# Fitting a minibinder to a Nocardioides DNA-binding domain

The surface covered by this binder combined a patch of aromatic and aliphatic side chains, a rim of charged residues, and glycine-containing loops with exposed backbone. It belonged to a Nocardioides protein annotated as containing a methylated-DNA-[protein]-cysteine S-methyltransferase DNA binding domain.

The target sequence: MPTDTVPNLARQAEQILVAIARESVDPITYGELAERLTPEGQRAVPARQIGKVIVEMRDRRGTWSWTPFLTAWVVNADTGEPGEGYFVNGVGDAAAVRAKTHERLVGGIYEA

The starting binder, 77 residues long: STLKEELKLLADAIFKVLDRAEKLVLQPDASEKKIDALKDESIRIHIEKFPLISKERISAGVQNVRDGAIAKLRAKQ

Co-folded model of the target and the binder:
């Protein structure tokens, strides 16, 4: 089966990441996100696709004005930091972004 | 100040810009022009405030906030 389109994967990733962000400030890896986006019994979503998914979430703004902040939750296993698809270079420290976004989700400021 | 420290302060600043943009969207006289003015002001201020962070990175962060606010405003109209 062909892999889903980047926009469809981005919508799925948005839902996965908001659920994680509501529960915890702890990130997941690129591989874990790829696994969650991969349908049962199908080829893993390639790492290149995950980078495109993160850029799509950033550029298309997703469901919420704060959707781009959810990309702070996706990190390289080796470094614990986000890669090029995260806008940390433009919005600052990823852990700080996760803490603030989580707080706003828990406190009801961000409604999902 | 270190780069790490500036990045933490930039995160605070970006969330404040987001809050201001969202308040503008909620005003009865909301407009794209006002949101773009906030973006331009925010880019200018934060480039000066954060010399260890490239202009391009700061501009991208504020532009993301601007784009989200514009999308929200258009959805209301």
């Amino acid at each position: 089966m062909p892999t889903d389109t980047v926009p469809n994967l981005a919508r799925q990733a948005e839902q996965i990441l908001v659920a994680i962000a509501r529960e915890s400030v702890d990130p997941i890896t690129y591989g874990e996100l790829a696994e969650r986006l991969t349908p049962e019994g199908q080829r893993a979503v390639p790492a290149r696709q995950i980078g495109k998914v993160i850029v799509e979430m950033r550029d298309r703004r997703g469901t919420w004005s704060w959707t781009p902040f959810l990309t702070a939750w996706v990190v390289n296993a080796d470094t614990g930091e986000p890669g090029e698809g995260y806008f940390v270079n433009g919005v600052g420290d990823a852990a700080a972004v996760r803490a603030k976004t989580h707080e706003r989700l828990v406190g009801g400021i961000y409604e999902a | 100040s270190t780069l790490k420290e500036e990045l933490k302060l930039l995160a605070d600043a970006i969330f404040k810009v987001l809050d201001r943009a969202e308040k503008l969207v909620l005003q009865p006289d909301a407009s794209e022009k006002k949101i773009d003015a906030l973006k331009d002001e925010s880019i200018r201020i934060h480039i000066e405030k954060f010399p260890l962070i490239s202009k391009e990175r700061i501009s991208a962060g504020v532009q993301n906030v601007r784009d989200g606010a514009i999308a929200k405003l258009r959805a209301k109209q």

Every structure and effect described here came from computational prediction, with nothing measured in a lab.

At the start, the binder's first helix made most of the contacts. Its F15 lay against target F69, V97, K100 and R104, while its K4, D12 and D19 formed salt bridges with target D93, K100 and R104, respectively. Each variant was built on the best design so far, the current lead, and compared with it. Swaps always refer to binder residues.

## The binding faces of helices 1 and 3

After A11R and E22L, both in helix 1, the binder was predicted to bind far more loosely. Binder A11 had sat just within reach of target V91, G92, D93, A96 and V97, and E22 had hydrogen-bonded to target S65. The variant had no reliable docking position. Arginine may have been too bulky, and leucine cannot make that hydrogen bond, but the effects could not be separated.

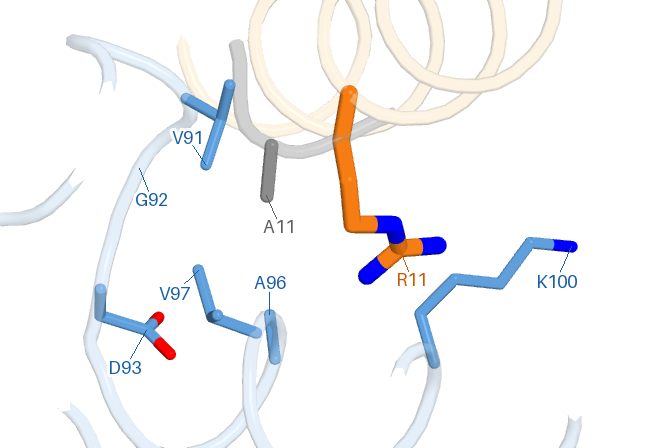
A11R near target V91, G92, D93, A96 and V97, with the old side chain in gray, the new one in orange and target residues in blue. Dashes in these pictures mark polar contacts in a single prediction; the discussion ignores those that don't recur across predictions.

Compared with the starting design, the binder carrying L10E and N64I showed a gain in predicted affinity. In helix 1, E10 only grazed target V91 and G92, where leucine had packed. In helix 3, N64 had skimmed target R58, whereas I64 nestled against R58, P68 and N89. Binder R57 also reached target G90. The added hydrophobic packing was a plausible cause, though neither swap was tested alone. This pair became the current lead.

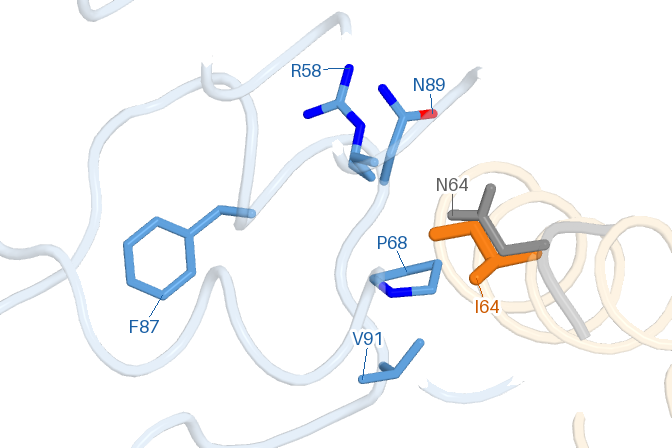
N64I among target R58, P68, F87, N89 and V91.

The complex with the A60Y variant was modelled as about as tight as the current lead's. Alanine in helix 3 had rested on target N89; tyrosine leaned on target R58 instead, and binder L18 lost touch with target Y110. The larger ring apparently just traded contacts, and A60 stayed.

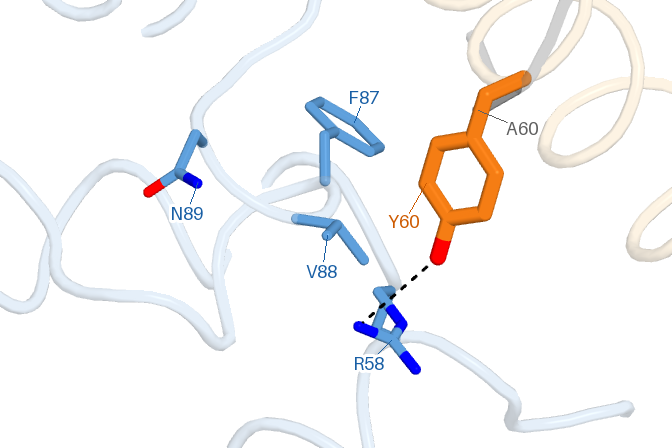
A60Y beside target R58, F87, V88 and N89.

A variant combining F15M, D19M and A60V had much lower predicted affinity, and no dependable pose. It gave up the binder's aromatic ring against target F69 and its neighbors, removed the salt bridge to target R104, and put a branched side chain where alanine had met target N89. Any of these could have contributed.

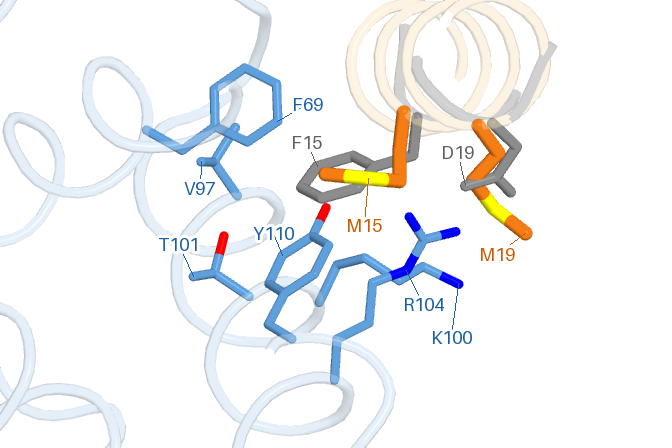
F15M and D19M, overlaid on the earlier design's pose, near target F69, V97, K100, T101, R104 and Y110.

## The far end of helix 3

Taken on its own, A71R appeared to favor binding in the prediction. Alanine had made no lasting contact, but arginine reached out to hydrogen-bond with the backbone of target D59, and binder L18 picked up packing on target W66. A long, flexible hydrogen-bond donor seemed well suited to the exposed backbone here. R71 joined the current lead.

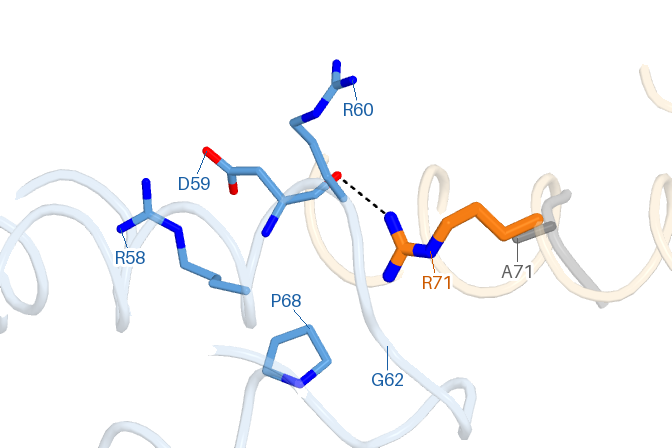
A71R near target R58, D59, R60, G62 and P68.

After R71Y at the same position, binding was expected to be much weaker. Tyrosine merely brushed target R61 and G62, and the hydrogen bond to D59 disappeared. Binder L18 and I64 also lost their packing on target W66 and V91, respectively. Size alone was evidently not enough: the rigid ring probably could not present a donor as arginine had.

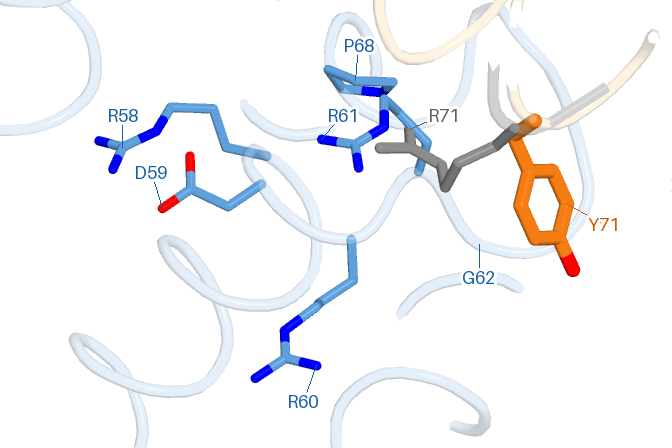
R71Y beside target R58, D59, R60, R61, G62 and P68.

## The hydrophobic patch and the loop beside it

Relative to the current lead, the binder carrying E10D, I14F and R57E showed a large loss of predicted affinity, with no convincing placement on the target. Binder E10 had been lightly touching target G92, and I14 had packed on target F69 and V91. Binder R57, in helix 3, had donated hydrogen bonds to the backbone of target F87 and G92, which glutamate cannot do. Crowding by F14 was another possibility.

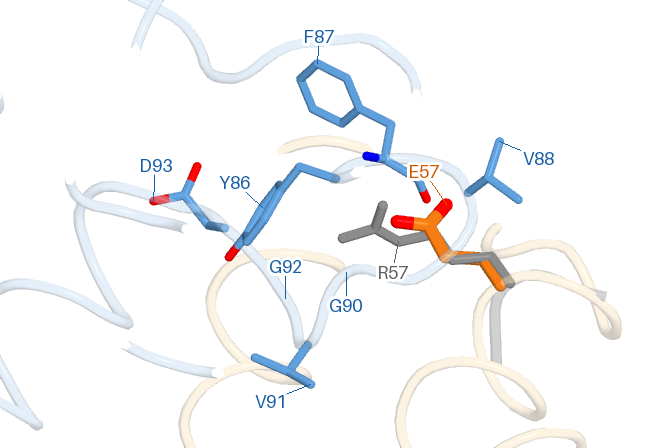
R57E, placed on the earlier design's pose, beside target Y86, F87, V88 and G90 through D93.

The complex with the F15L variant was predicted to be less tight. Leucine kept contact with target F69, K100 and R104 but missed V97 and Y110, both of which phenylalanine had reached. Binder R57 also stopped packing on target F87. Leucine preserved the greasy character but seemed too small to fill the site.

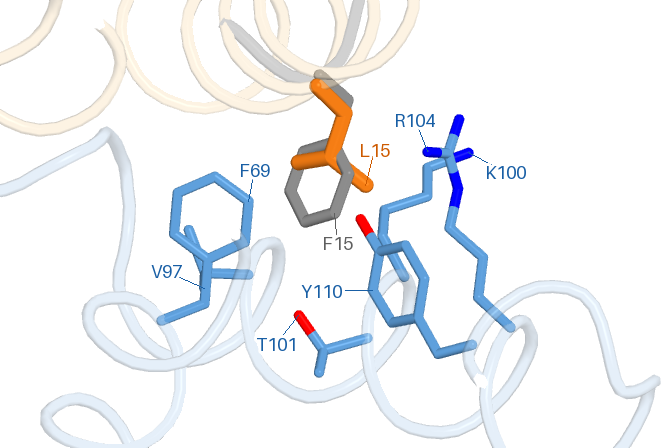
F15L against target F69, V97, K100, T101, R104 and Y110.

For variant A11L, computed affinity was far lower. Leucine packed on target V91 and A96, which alanine had only approached, and binder R57 and R71 found new backbone hydrogen bonds. However, target D93 lost its salt bridge with binder K4, along with its backbone hydrogen bond and packing with binder L7. The extra bulk probably propped helix 1 away from the loop, which would also fit the earlier variant containing A11R.

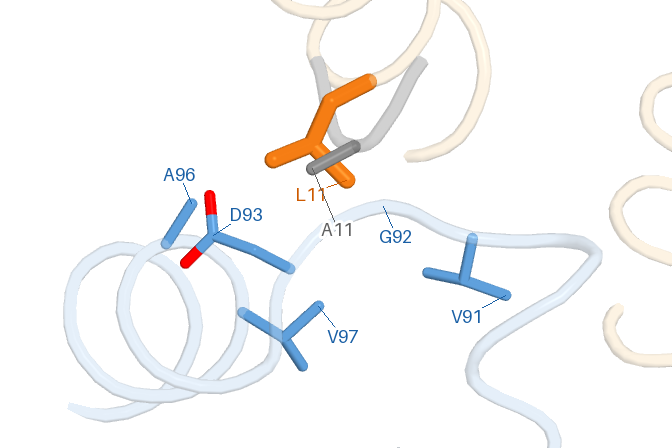
A11L facing target V91, G92, D93, A96 and V97.

By itself, F15G appeared to strongly disfavor binding in the model, leaving no well-defined complex. Glycine removed the whole side chain that had spanned the target's hydrophobic patch from F69 to V97 and Y110. It also tends to destabilize helices, which may have compounded the loss.

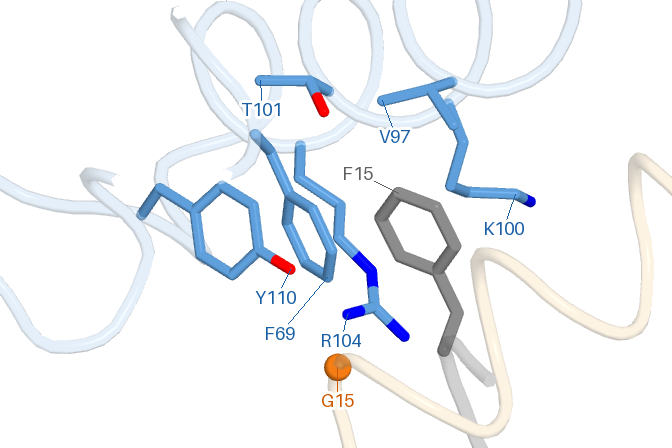
F15G opposite target F69, V97, K100, T101, R104 and Y110.

After E10D alone, the binder was predicted to hold on much more loosely. Both acids made only glancing contact with target G92, so the local contacts did not explain the drop. Farther away, binder L18, I64 and K72 lost contacts with target W66, V91 and T63, respectively. Aspartate's poorer fit in helices might have mattered, and this swap could have accounted for much of the earlier triple variant's loss.

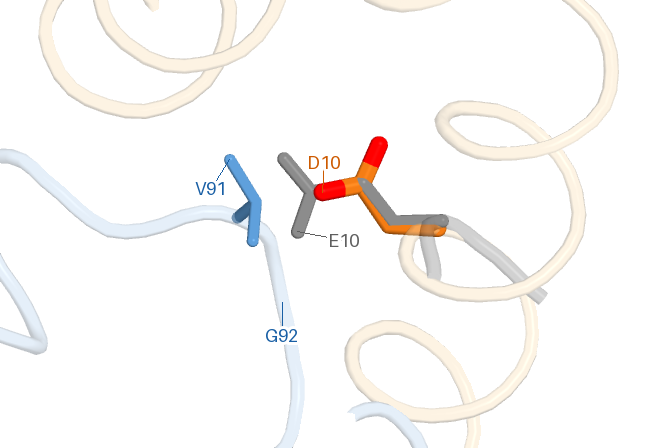
E10D next to target V91 and G92.

## Helix 2 and the center of helix 1

Against the current lead, the binder carrying S42A gained predicted affinity. Neither serine nor alanine at this helix 2 position touched the target consistently, and the only contact change was binder I64 leaving target N89. The contacts offered no explanation, although alanine favors helices and may have steadied the fold. A42 was carried forward.

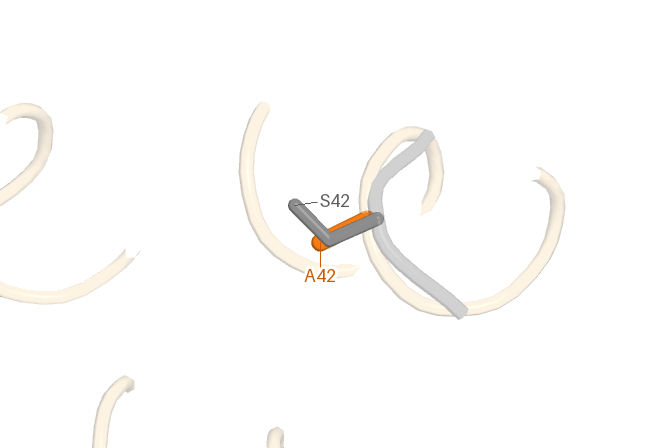
S42A, with no target residue close enough to be drawn.

The complex with the F15N variant was computed to be far weaker, and its arrangement was uncertain. A small polar amide replaced the ring that had covered target F69, V97 and Y110. Together with the leucine and glycine results, this suggested that the site needed both bulk and hydrophobicity.

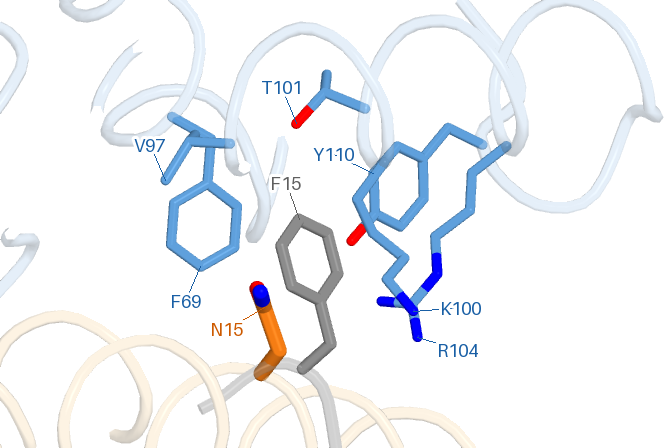
F15N facing target F69, V97, K100, T101, R104 and Y110.

## The loop around G92 and the charged rim

The variant with L7R and D12E, both in helix 1, came out lower in predicted affinity. Binder R7 kept the backbone hydrogen bond to target D93, traded packing on D93 for N89 and G92, and hydrogen-bonded to the N89 backbone. Binder E12 formed a salt bridge with target K100, which D12 had only grazed in the current lead, and L18 regained target Y110. These favorable-looking contacts left the decline unexplained.

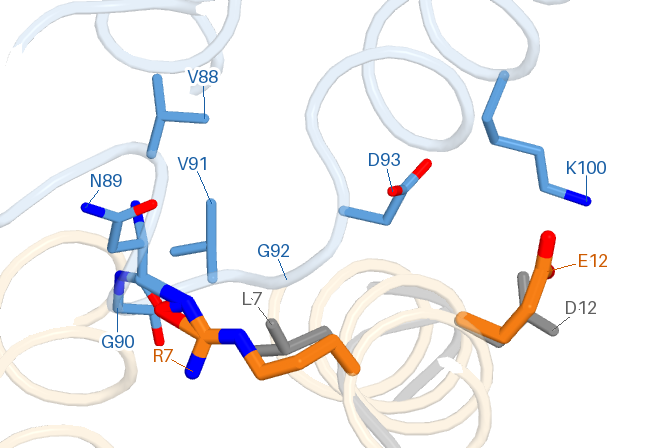
L7R and D12E near target V88 through D93 and K100.

Considered alone, R57S appeared highly unfavorable for modelled binding, and the binder found no trustworthy pose. In the current lead, the arginine had packed on target G90. The much shorter serine presumably left that part of the loop unsupported.

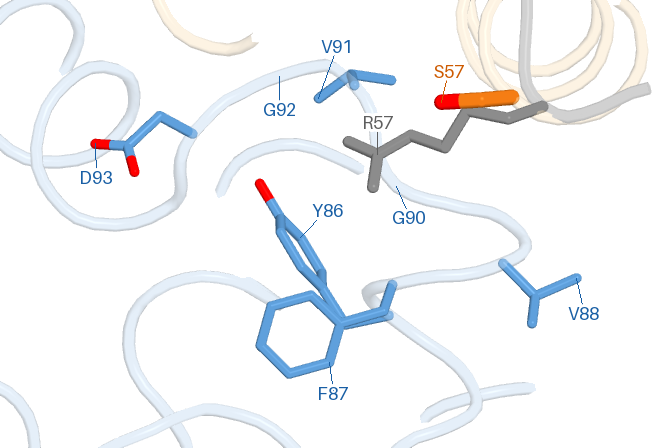
R57S, superimposed on the earlier design's pose, near target Y86, F87, V88 and G90 through D93.

After L7R, E56K and R57S together, the binder was predicted to bind more tightly. Binder R7 packed on target F87, G92 and D93 and kept the backbone hydrogen bond to D93. In helix 3, K56 reached target V88, where glutamate had made no stable contact, while S57 packed on V88 and hydrogen-bonded to the F87 backbone. Binder K4 gained a salt bridge with target E81, and E10 settled onto target G92.

This variant became the current lead, even though R57S had fared badly alone. Perhaps R7 took over the space beside the loop that R57 had vacated, but no single swap could be credited.

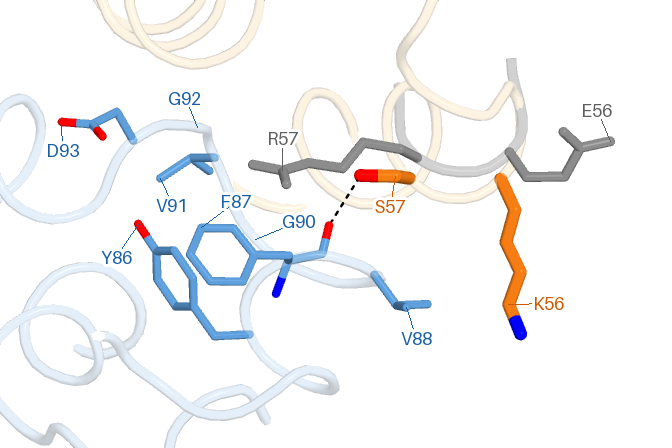
R57S and E56K beside target Y86, F87, V88 and G90 through D93.

Compared with the current lead, the binder carrying D12E and D19R showed a steep loss of predicted affinity and could not be placed with confidence. The binder's aspartates had formed salt bridges with target K100 and R104. Glutamate kept the charge, whereas R19 put a positive charge opposite R104. Repulsion was a reasonable suspect, though D12E had also appeared in an earlier weaker variant.

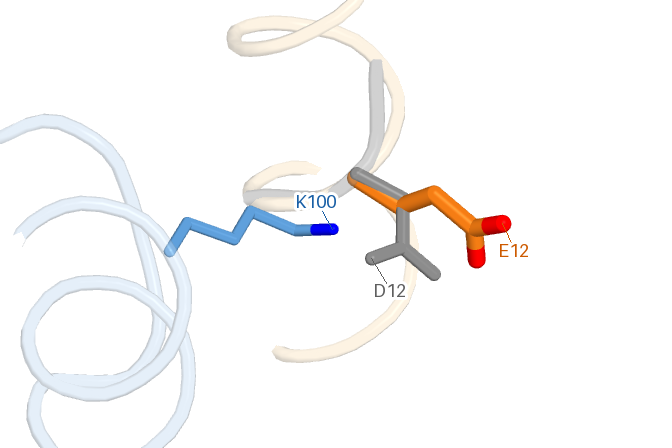
D12E, mapped onto the earlier design's pose, near target K100.

## The whole interface

The best design overall carried L7R, L10E, S42A, E56K, R57S, N64I and A71R. Its predicted binding was far better than that of the starting design, and its interface was modelled with confidence.

Its sequence: STLKEERKLEADAIFKVLDRAEKLVLQPDASEKKIDALKDEAIRIHIEKFPLISKKSISAGVQIVRDGAIRKLRAKQ

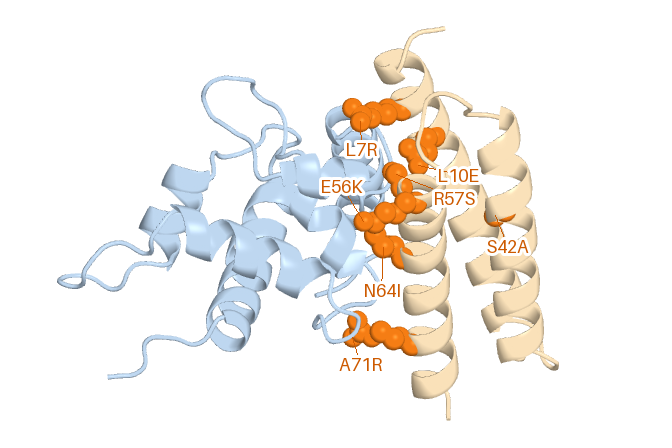
The final complex, with the target in pale blue, the binder in pale orange and side chains that differ from the start as orange spheres.

The predictions favored a large aromatic residue at binder position 15, set against target F69, V97, K100 and R104, with hydrophobic support from binder I14, L18 and I64. Smaller or polar replacements for F15 were all disfavored. Near the target's G92 loop, they favored a small alanine at binder position 11 and glutamate over aspartate at 10, with binder R7, K56 and S57 best treated as a set.

Around the edges, the favored design matched charges: binder K4 against target E81 and D93, binder D12 against target K100, and binder D19 and E22 against target R104. Those acids were never varied alone, so their individual value remained uncertain. Binder position 71 did best with arginine, which finally hydrogen-bonded to the backbone of target G62 and W64, and alanine was preferred to serine at 42. The predictions argued against bulk at 11, tyrosine at 71, shortening R57 in isolation and, more tentatively, a positive charge facing target R104.